Student: The target is the phosphocarrier protein HPr from Chloroflexota, possibly one domain of it: MMEAVVTVRHPVGLHARPAALFVKTAGRFSSQIQVRNLTRGLGPVDAKSILSVLTLGVEQSHQIHLQVEGKDEQEALHTLVDLVEQDFLAEE

The starting minibinder has 68 residues: SKEEEIIARLRDFARDLKEVLRDFGLDIEKNEEKAFEVFKRFYRNYGKDVDIDEEKLKKLFRKFFLDD

Co-folded model of the target and the binder:
């Protein structure tokens, strides 16, 4: 099990399009991935469920908590943290 | 005009949300309840200055999501 806290700096937060990229990226890994909005006290939810992630209402400057457990937990956590820290600019 | 601005933002948000759901292969009607929850969260974040009751918000949601 690995975990991290990251700040969402994207101007529009984790809404439809950034959320879609985040969820698709999480879905590439076999690990169980949970995300929660620490700033609002919402969650945890399955990071592989787009609607659940969207319900967290993550805005710019909010902190989220990622918890990852599984065979690929290290790669999964680092990839997702990098994605958030790079403001979801990784892929098109 | 504040109300008109928020409704326009709600419309844009609903369009984006609908596109995302389609990209994930999700049926909008089967996920209506949770999609409405997301829609309400957006309103609370960006439309708080305008009083839109839940019944009106539900009507706007259905209008925008069903392309009526």
């Amino acid at each position: 099990m690995m975990e991290a806290v990251v700040t969402v700096r994207h101007p529009v937060g984790l809404h439809a399009r950034p959320a879609a990229l985040f969820v698709k990226t999480a879905g590439r890994f076999s690990s169980q991935i949970q995300v929660r909005n620490l700033t609002r006290g919402l969650g945890p939810v399955d990071a592989k469920s787009i609607l659940s992630v969207l319900t967290l209402g993550v805005e710019q400057s909010h902190q989220i908590h990622l918890q990852v457990e599984g065979k690929d937990e290290q790669e999964a956590l680092h990839t997702l943290v990098d994605l958030v820290e790079q403001d979801f600019l990784a892929e098109e | 005009s504040k109300e008109e601005e928020i409704i326009a933002r709600l419309r844009d948000f609903a369009r984006d949300l609908k596109e995302v759901l389609r990209d994930f292969g999700l049926d909008i009607e089967k996920n209506e309840e949770k999609a409405f929850e997301v829609f309400k969260r957006f309103y609370r974040n960006y439309g708080k200055d305008v009083d839109i009751d839940e019944e009106k918000l539900k009507k706007l949601f259905r209008k925008f999501f069903l392309d009526d």

What does the site look like?

Tutor: All structures and binding effects here are model predictions, not experimental findings. The target offers a largely nonpolar surface that includes A16, A20, I50, L51, L54 and T55. The binder's first helix rests V20, L21 and F24 on it, while its D23 forms a salt bridge with target K24. From the second helix, K34 and V38 meet target T55, and N45 and Y46 hydrogen-bond to target E59.

Student: What happens with D16N, D23I and F24I together in the first helix?

Tutor: The variant ranks worse. Originally, D16 grazes target A16 and R17, D23 makes the salt bridge, and F24 lies against target A20, V23, K24 and I50. The variant has no reliable predicted placement, so its contacts are unknown, and no single mutation can be blamed.

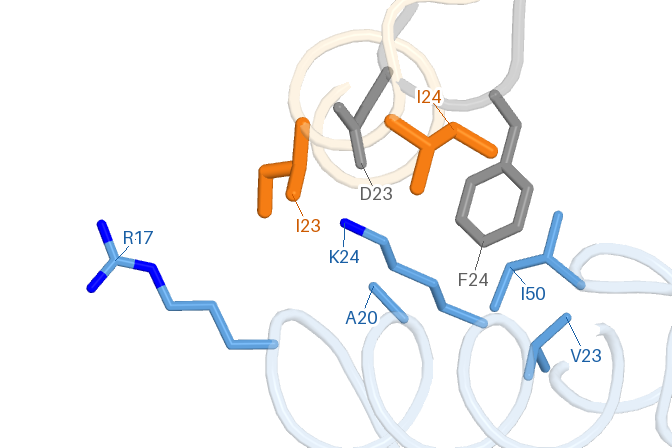
F24I and D23I near target R17, A20, V23, K24 and I50, with old side chains gray, new ones orange and target residues blue. Dashes in these pictures mark polar contacts in a single prediction; the text counts only contacts that most of the models share.

Student: And K34R with V38A, in the second helix?

Tutor: This pair is predicted to improve binding, and the variant becomes the parent sequence for the next step. R34 keeps target L51 but loses the lysine's contact with target T55 and hydrogen bond to S52. Where V38 pressed on target L54 and T55, A38 only brushes L51 and T55.

The binder also shifts. Its F13 gains target L54 and T55, and its D16 hydrogen-bonds to target H15, while its L21 and N31 leave target L51 and its N45 loses the bond to target E59. A smaller residue at 38 may permit this move, though the mutations are not separated.

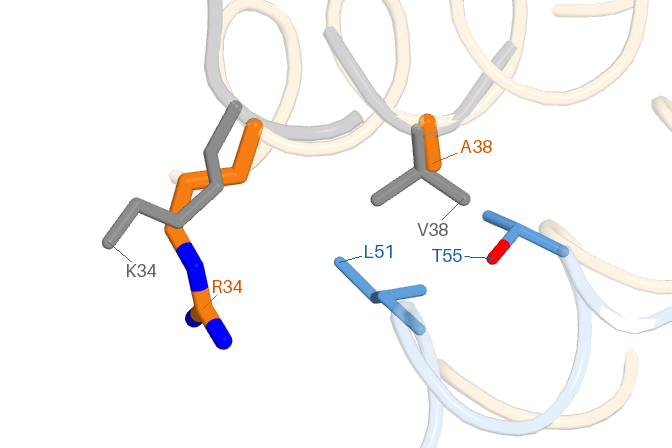
K34R and V38A near target L51 and T55, with the old binder laid onto the new pose.

Student: What does D23L do?

Tutor: It ranks far better and is kept. The salt bridge to target K24 gives way to a backbone hydrogen bond with that residue, and the leucine settles against target R17 and A20. Covering alanine and the carbon stretch of arginine is probably worth more here than a charge pair competing with water.

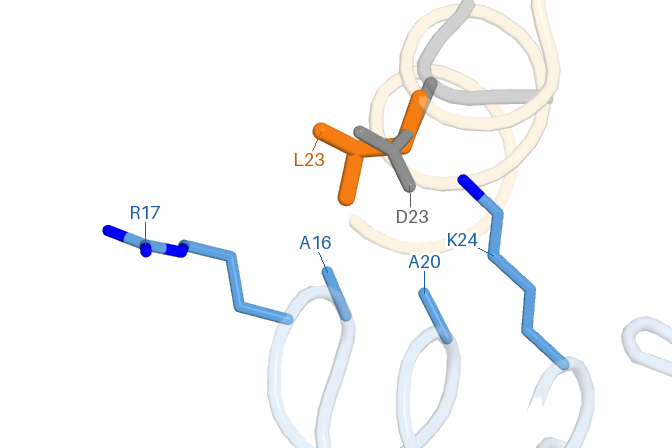
D23L beside target A16, R17, A20 and K24.

Student: How about V20A in the first helix with N31E in the following loop?

Tutor: Together they are predicted to impair binding, so both are dropped. Binder V20 reaches target A16, I50 and L54, whereas alanine retains only I50. N31 has no lasting contact, and glutamate just skims target L51, which binder L21 regains. Either lost packing or the new charge could be responsible.

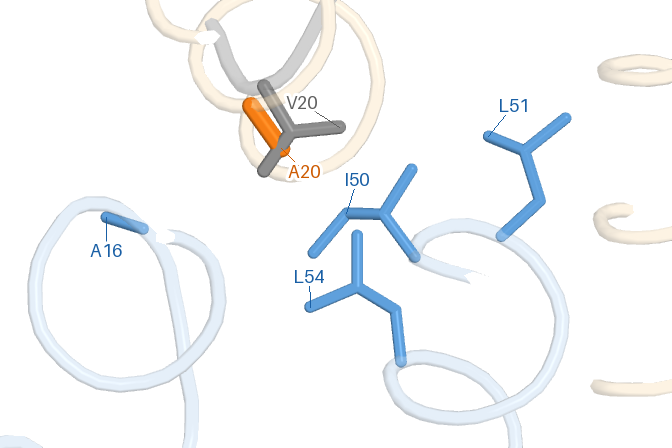
V20A among target A16, I50, L51 and L54.

Student: What about Y46V in the second helix?

Tutor: It is predicted to destabilize the complex greatly, so tyrosine stays. Y46 lies against target R40, L42, L56 and G57 and hydrogen-bonds to the backbone of the last two. Valine makes no persistent contact, presumably because it lacks both the ring's reach and the hydroxyl.

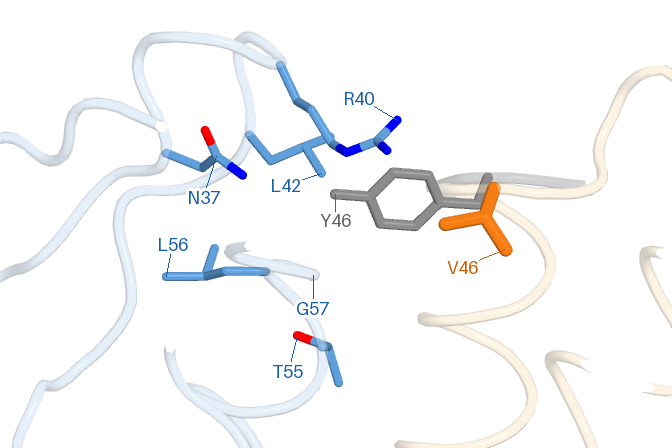
Y46V with target R40, L42, L56 and G57.

Student: Suppose F13Q and E19M in the first helix come with A38H in the second?

Tutor: That combination ranks far worse and is discarded. In the parent sequence, F13 covers target L54 and T55, E19 meets target A16, and A38 lightly touches target L51 and T55. The variant cannot be placed with confidence. Losing an aromatic ring or crowding position 38 might matter, but this step cannot tell us.

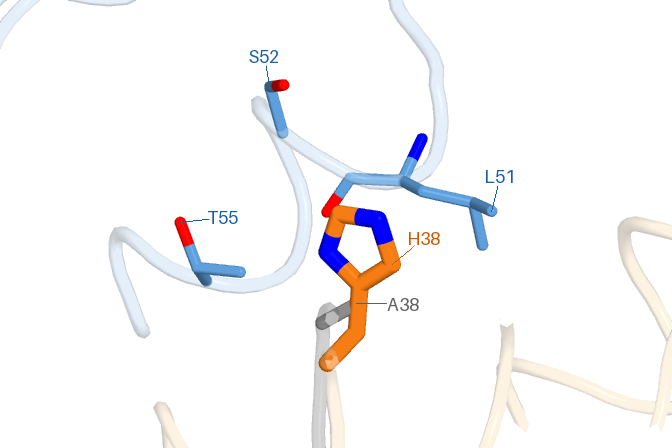
A38H near target L51, S52 and T55.

Student: And F13W, E19K and F24Y, all in the first helix?

Tutor: This variant is predicted to bind much more weakly, leaving the parent sequence unchanged. W13 keeps target L54 and bonds to its backbone, but loses T55. K19 has only a glancing contact with target A16. Y24 adds a hydrogen bond to the backbone of target A20 but loses target V23. Elsewhere, binder L17 gains packing with target L51, and binder L23 loses its bond to target K24. New hydrogen bonds evidently do not guarantee a better prediction.

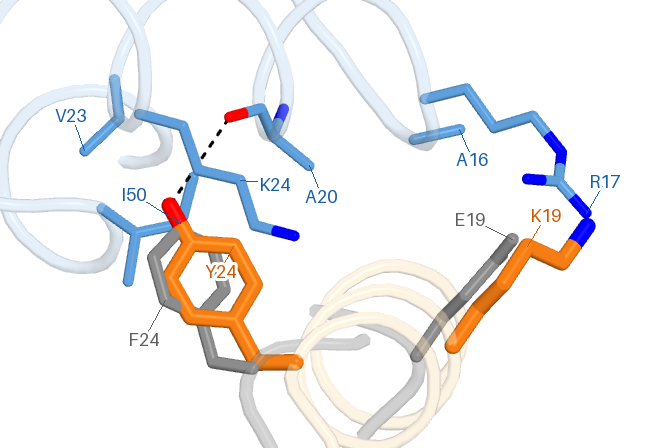
F24Y and E19K near target A16, A20, V23, K24 and I50.

Student: What does L17A do in that same helix?

Tutor: It is predicted to stabilize the complex and is carried forward. Leucine and alanine both just graze target L51 and L54, so the contacts do not explain the gain.

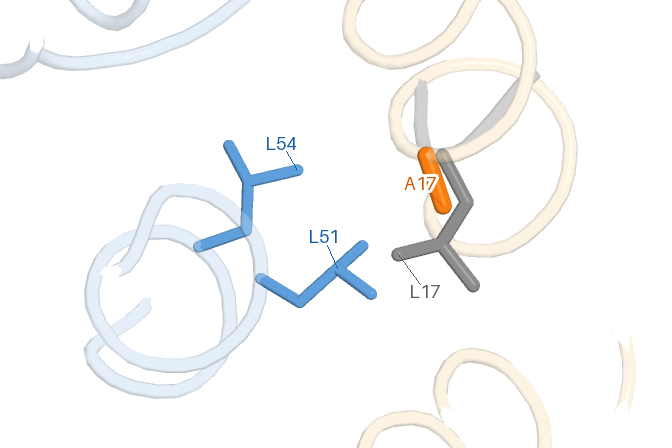
L17A beside target L51 and L54.

Student: What about reversing a loop charge with D51K?

Tutor: The ranking is essentially unchanged, and D51 stays. Neither side chain holds a contact with the target, which may be why the charge matters little.

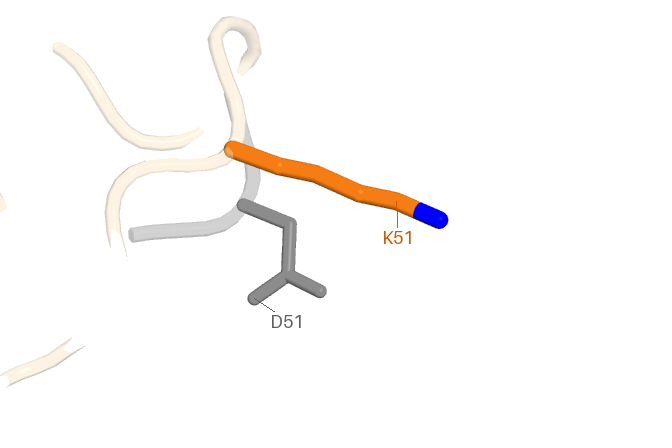
D51K, with no target residue close enough to be drawn.

Student: And V20A by itself?

Tutor: Predicted binding is about the same, so the parent sequence keeps valine. Alanine again retains target I50 while giving up A16 and L54, which now look dispensable for this position. That casts suspicion on N31E in the earlier pair, although L17A has since changed the background.

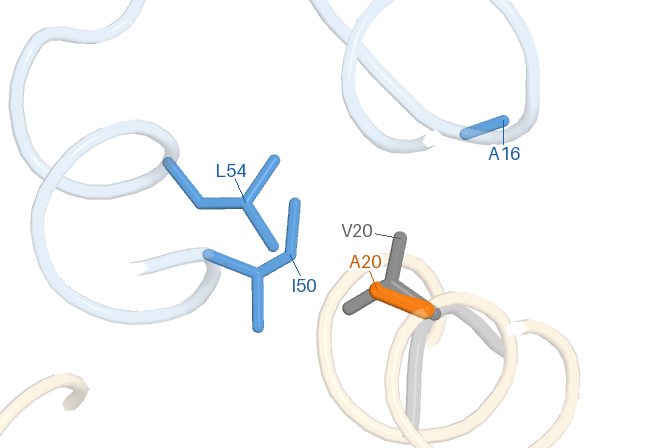
V20A facing target A16, I50 and L54.

Student: How does N45A fare in the second helix?

Tutor: It is predicted to impair binding severely and is not kept. Both residues touch target L42, but only asparagine hydrogen-bonds to the backbone of target T55. Binder Y46 also loses its packing with target L42 and L56 and its bond to L56. The asparagine therefore seems to help position its neighbor as well.

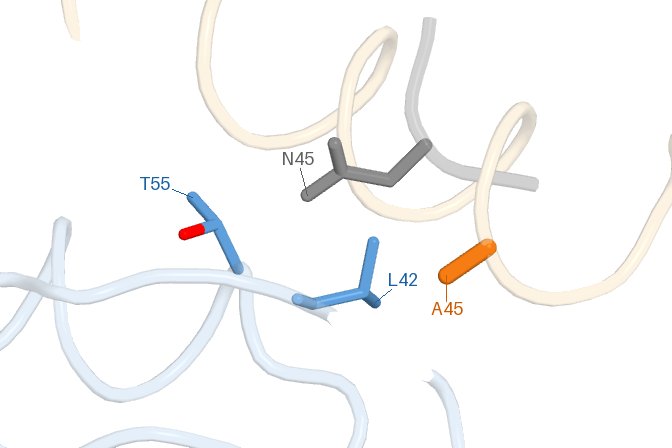
N45A next to target L42 and T55.

Student: What happens with A38N?

Tutor: It ranks far worse, and alanine stays. In the current parent sequence, A38 rests on target L51. Asparagine adds target T55, and binder L21 gains target L51, so lost contacts are not the explanation. Perhaps the amide is shielded from water without finding a hydrogen-bond partner.

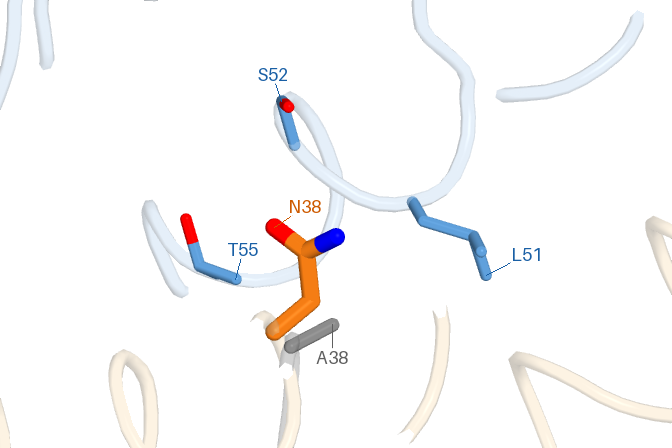
A38N beside target L51, S52 and T55.

Student: And F13T, back in the first helix?

Tutor: Much weaker binding is predicted, so phenylalanine remains. Its ring covers target L54 and T55, while the threonine variant has no dependable pose. This step isolates position 13 and suggests that a short, polar side chain cannot replace that broad nonpolar face.

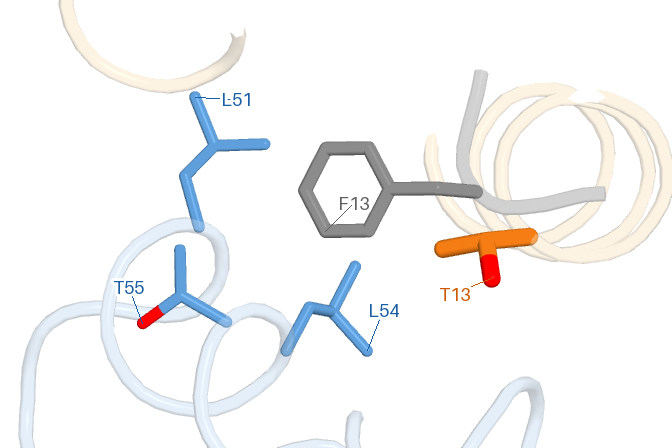
F13T near target L51, L54 and T55, with the variant laid onto the earlier design's pose.

Student: What does the longer amide of A38Q do?

Tutor: It is predicted to destabilize the complex strongly and is dropped. Like asparagine, glutamine touches target T55 as well as L51, and binder L21 gains target L51. Extra length does not help, which fits a position preferring something small and nonpolar.

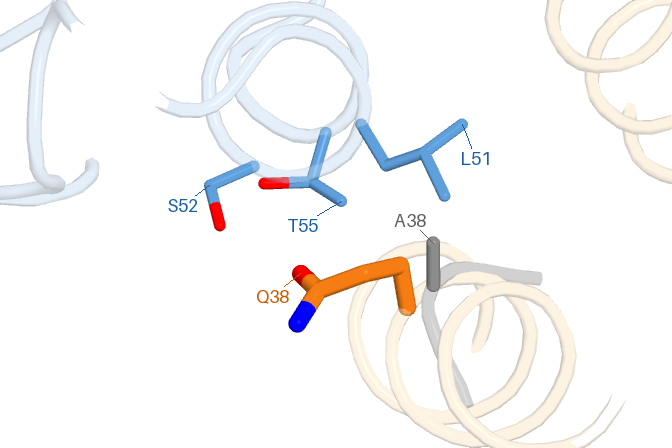
A38Q beside target L51, S52 and T55.

Student: What about V20A and F24V in the first helix, with D68Q at the chain's end?

Tutor: This variant is predicted to bind more tightly and becomes the parent sequence. Binder A20 keeps only target I50. V24 loses target V23 but holds target A20, K24 and I50, and position 68 makes no lasting contact either way. Binder L21 and A35 both gain target L51. The smaller side chains may let the helices settle closer, but no single mutation can take the credit.

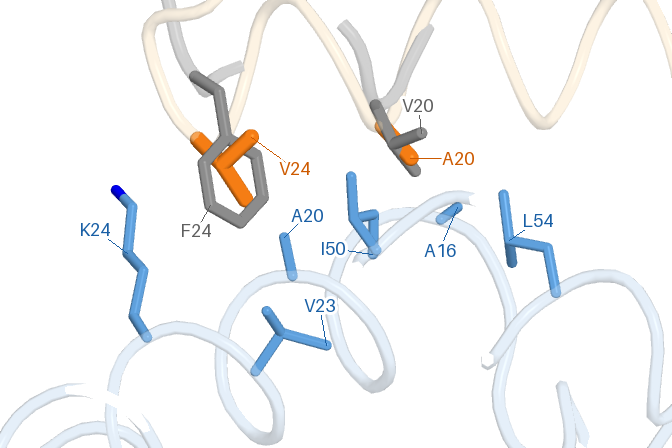
F24V and V20A near target A16, A20, V23, K24, I50 and L54.

Student: And L26Y, in the loop after the first helix?

Tutor: It ranks far worse and is rejected. Both residues merely brush target I50, but with tyrosine, binder V24 loses target I50 and binder A35 loses target L51. The bulkier ring may disturb how the two helices sit.

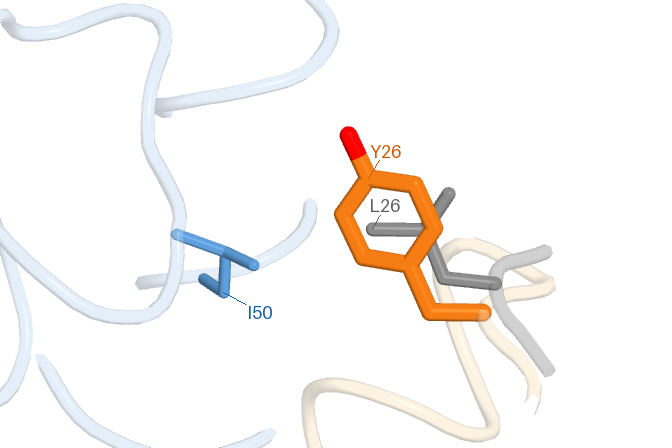
L26Y near target I50.

Student: Which design is best overall?

Tutor: The one carrying L17A, V20A, D23L, F24V, K34R, V38A and D68Q, which ranks far better than the start and has a confidently predicted interface: SKEEEIIARLRDFARDAKEALRLVGLDIEKNEERAFEAFKRFYRNYGKDVDIDEEKLKKLFRKFFLDQ

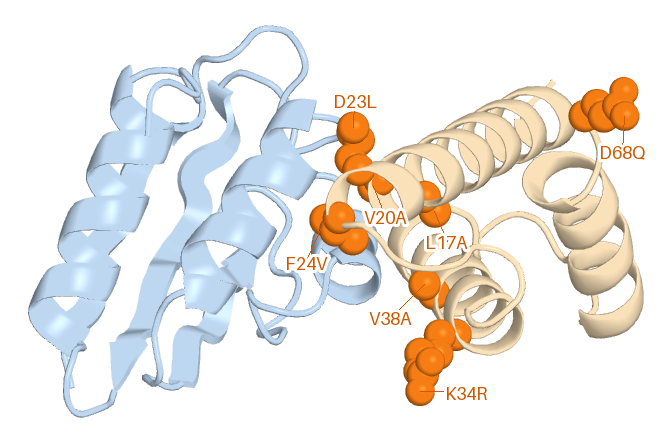
The final complex, with the target pale blue, the binder pale orange and side chains that differ from the start as orange spheres.

Student: So what does this target want from a binder?

Tutor: The predictions favor nonpolar packing combined with hydrogen bonds to the target's backbone. On the binder's first helix, that means phenylalanine at 13 over target L54 and T55, and leucine rather than aspartate at 23 against target R17 and A20. Binder D16 bonds to target H15 and the A16 backbone, though its contribution is never isolated. On the second helix, asparagine at 45 and tyrosine at 46 bond to the target backbone from T55 to G57, with the ring also covering target R40 and L42.

Around these anchors, the predictions favor small residues: alanine at binder positions 17 and 38 near target L51 and, as part of a combined change, alanine at 20 and valine at 24 against target I50. They argue against amides at 38, tyrosine at 26, and short replacements for binder F13, N45 or Y46.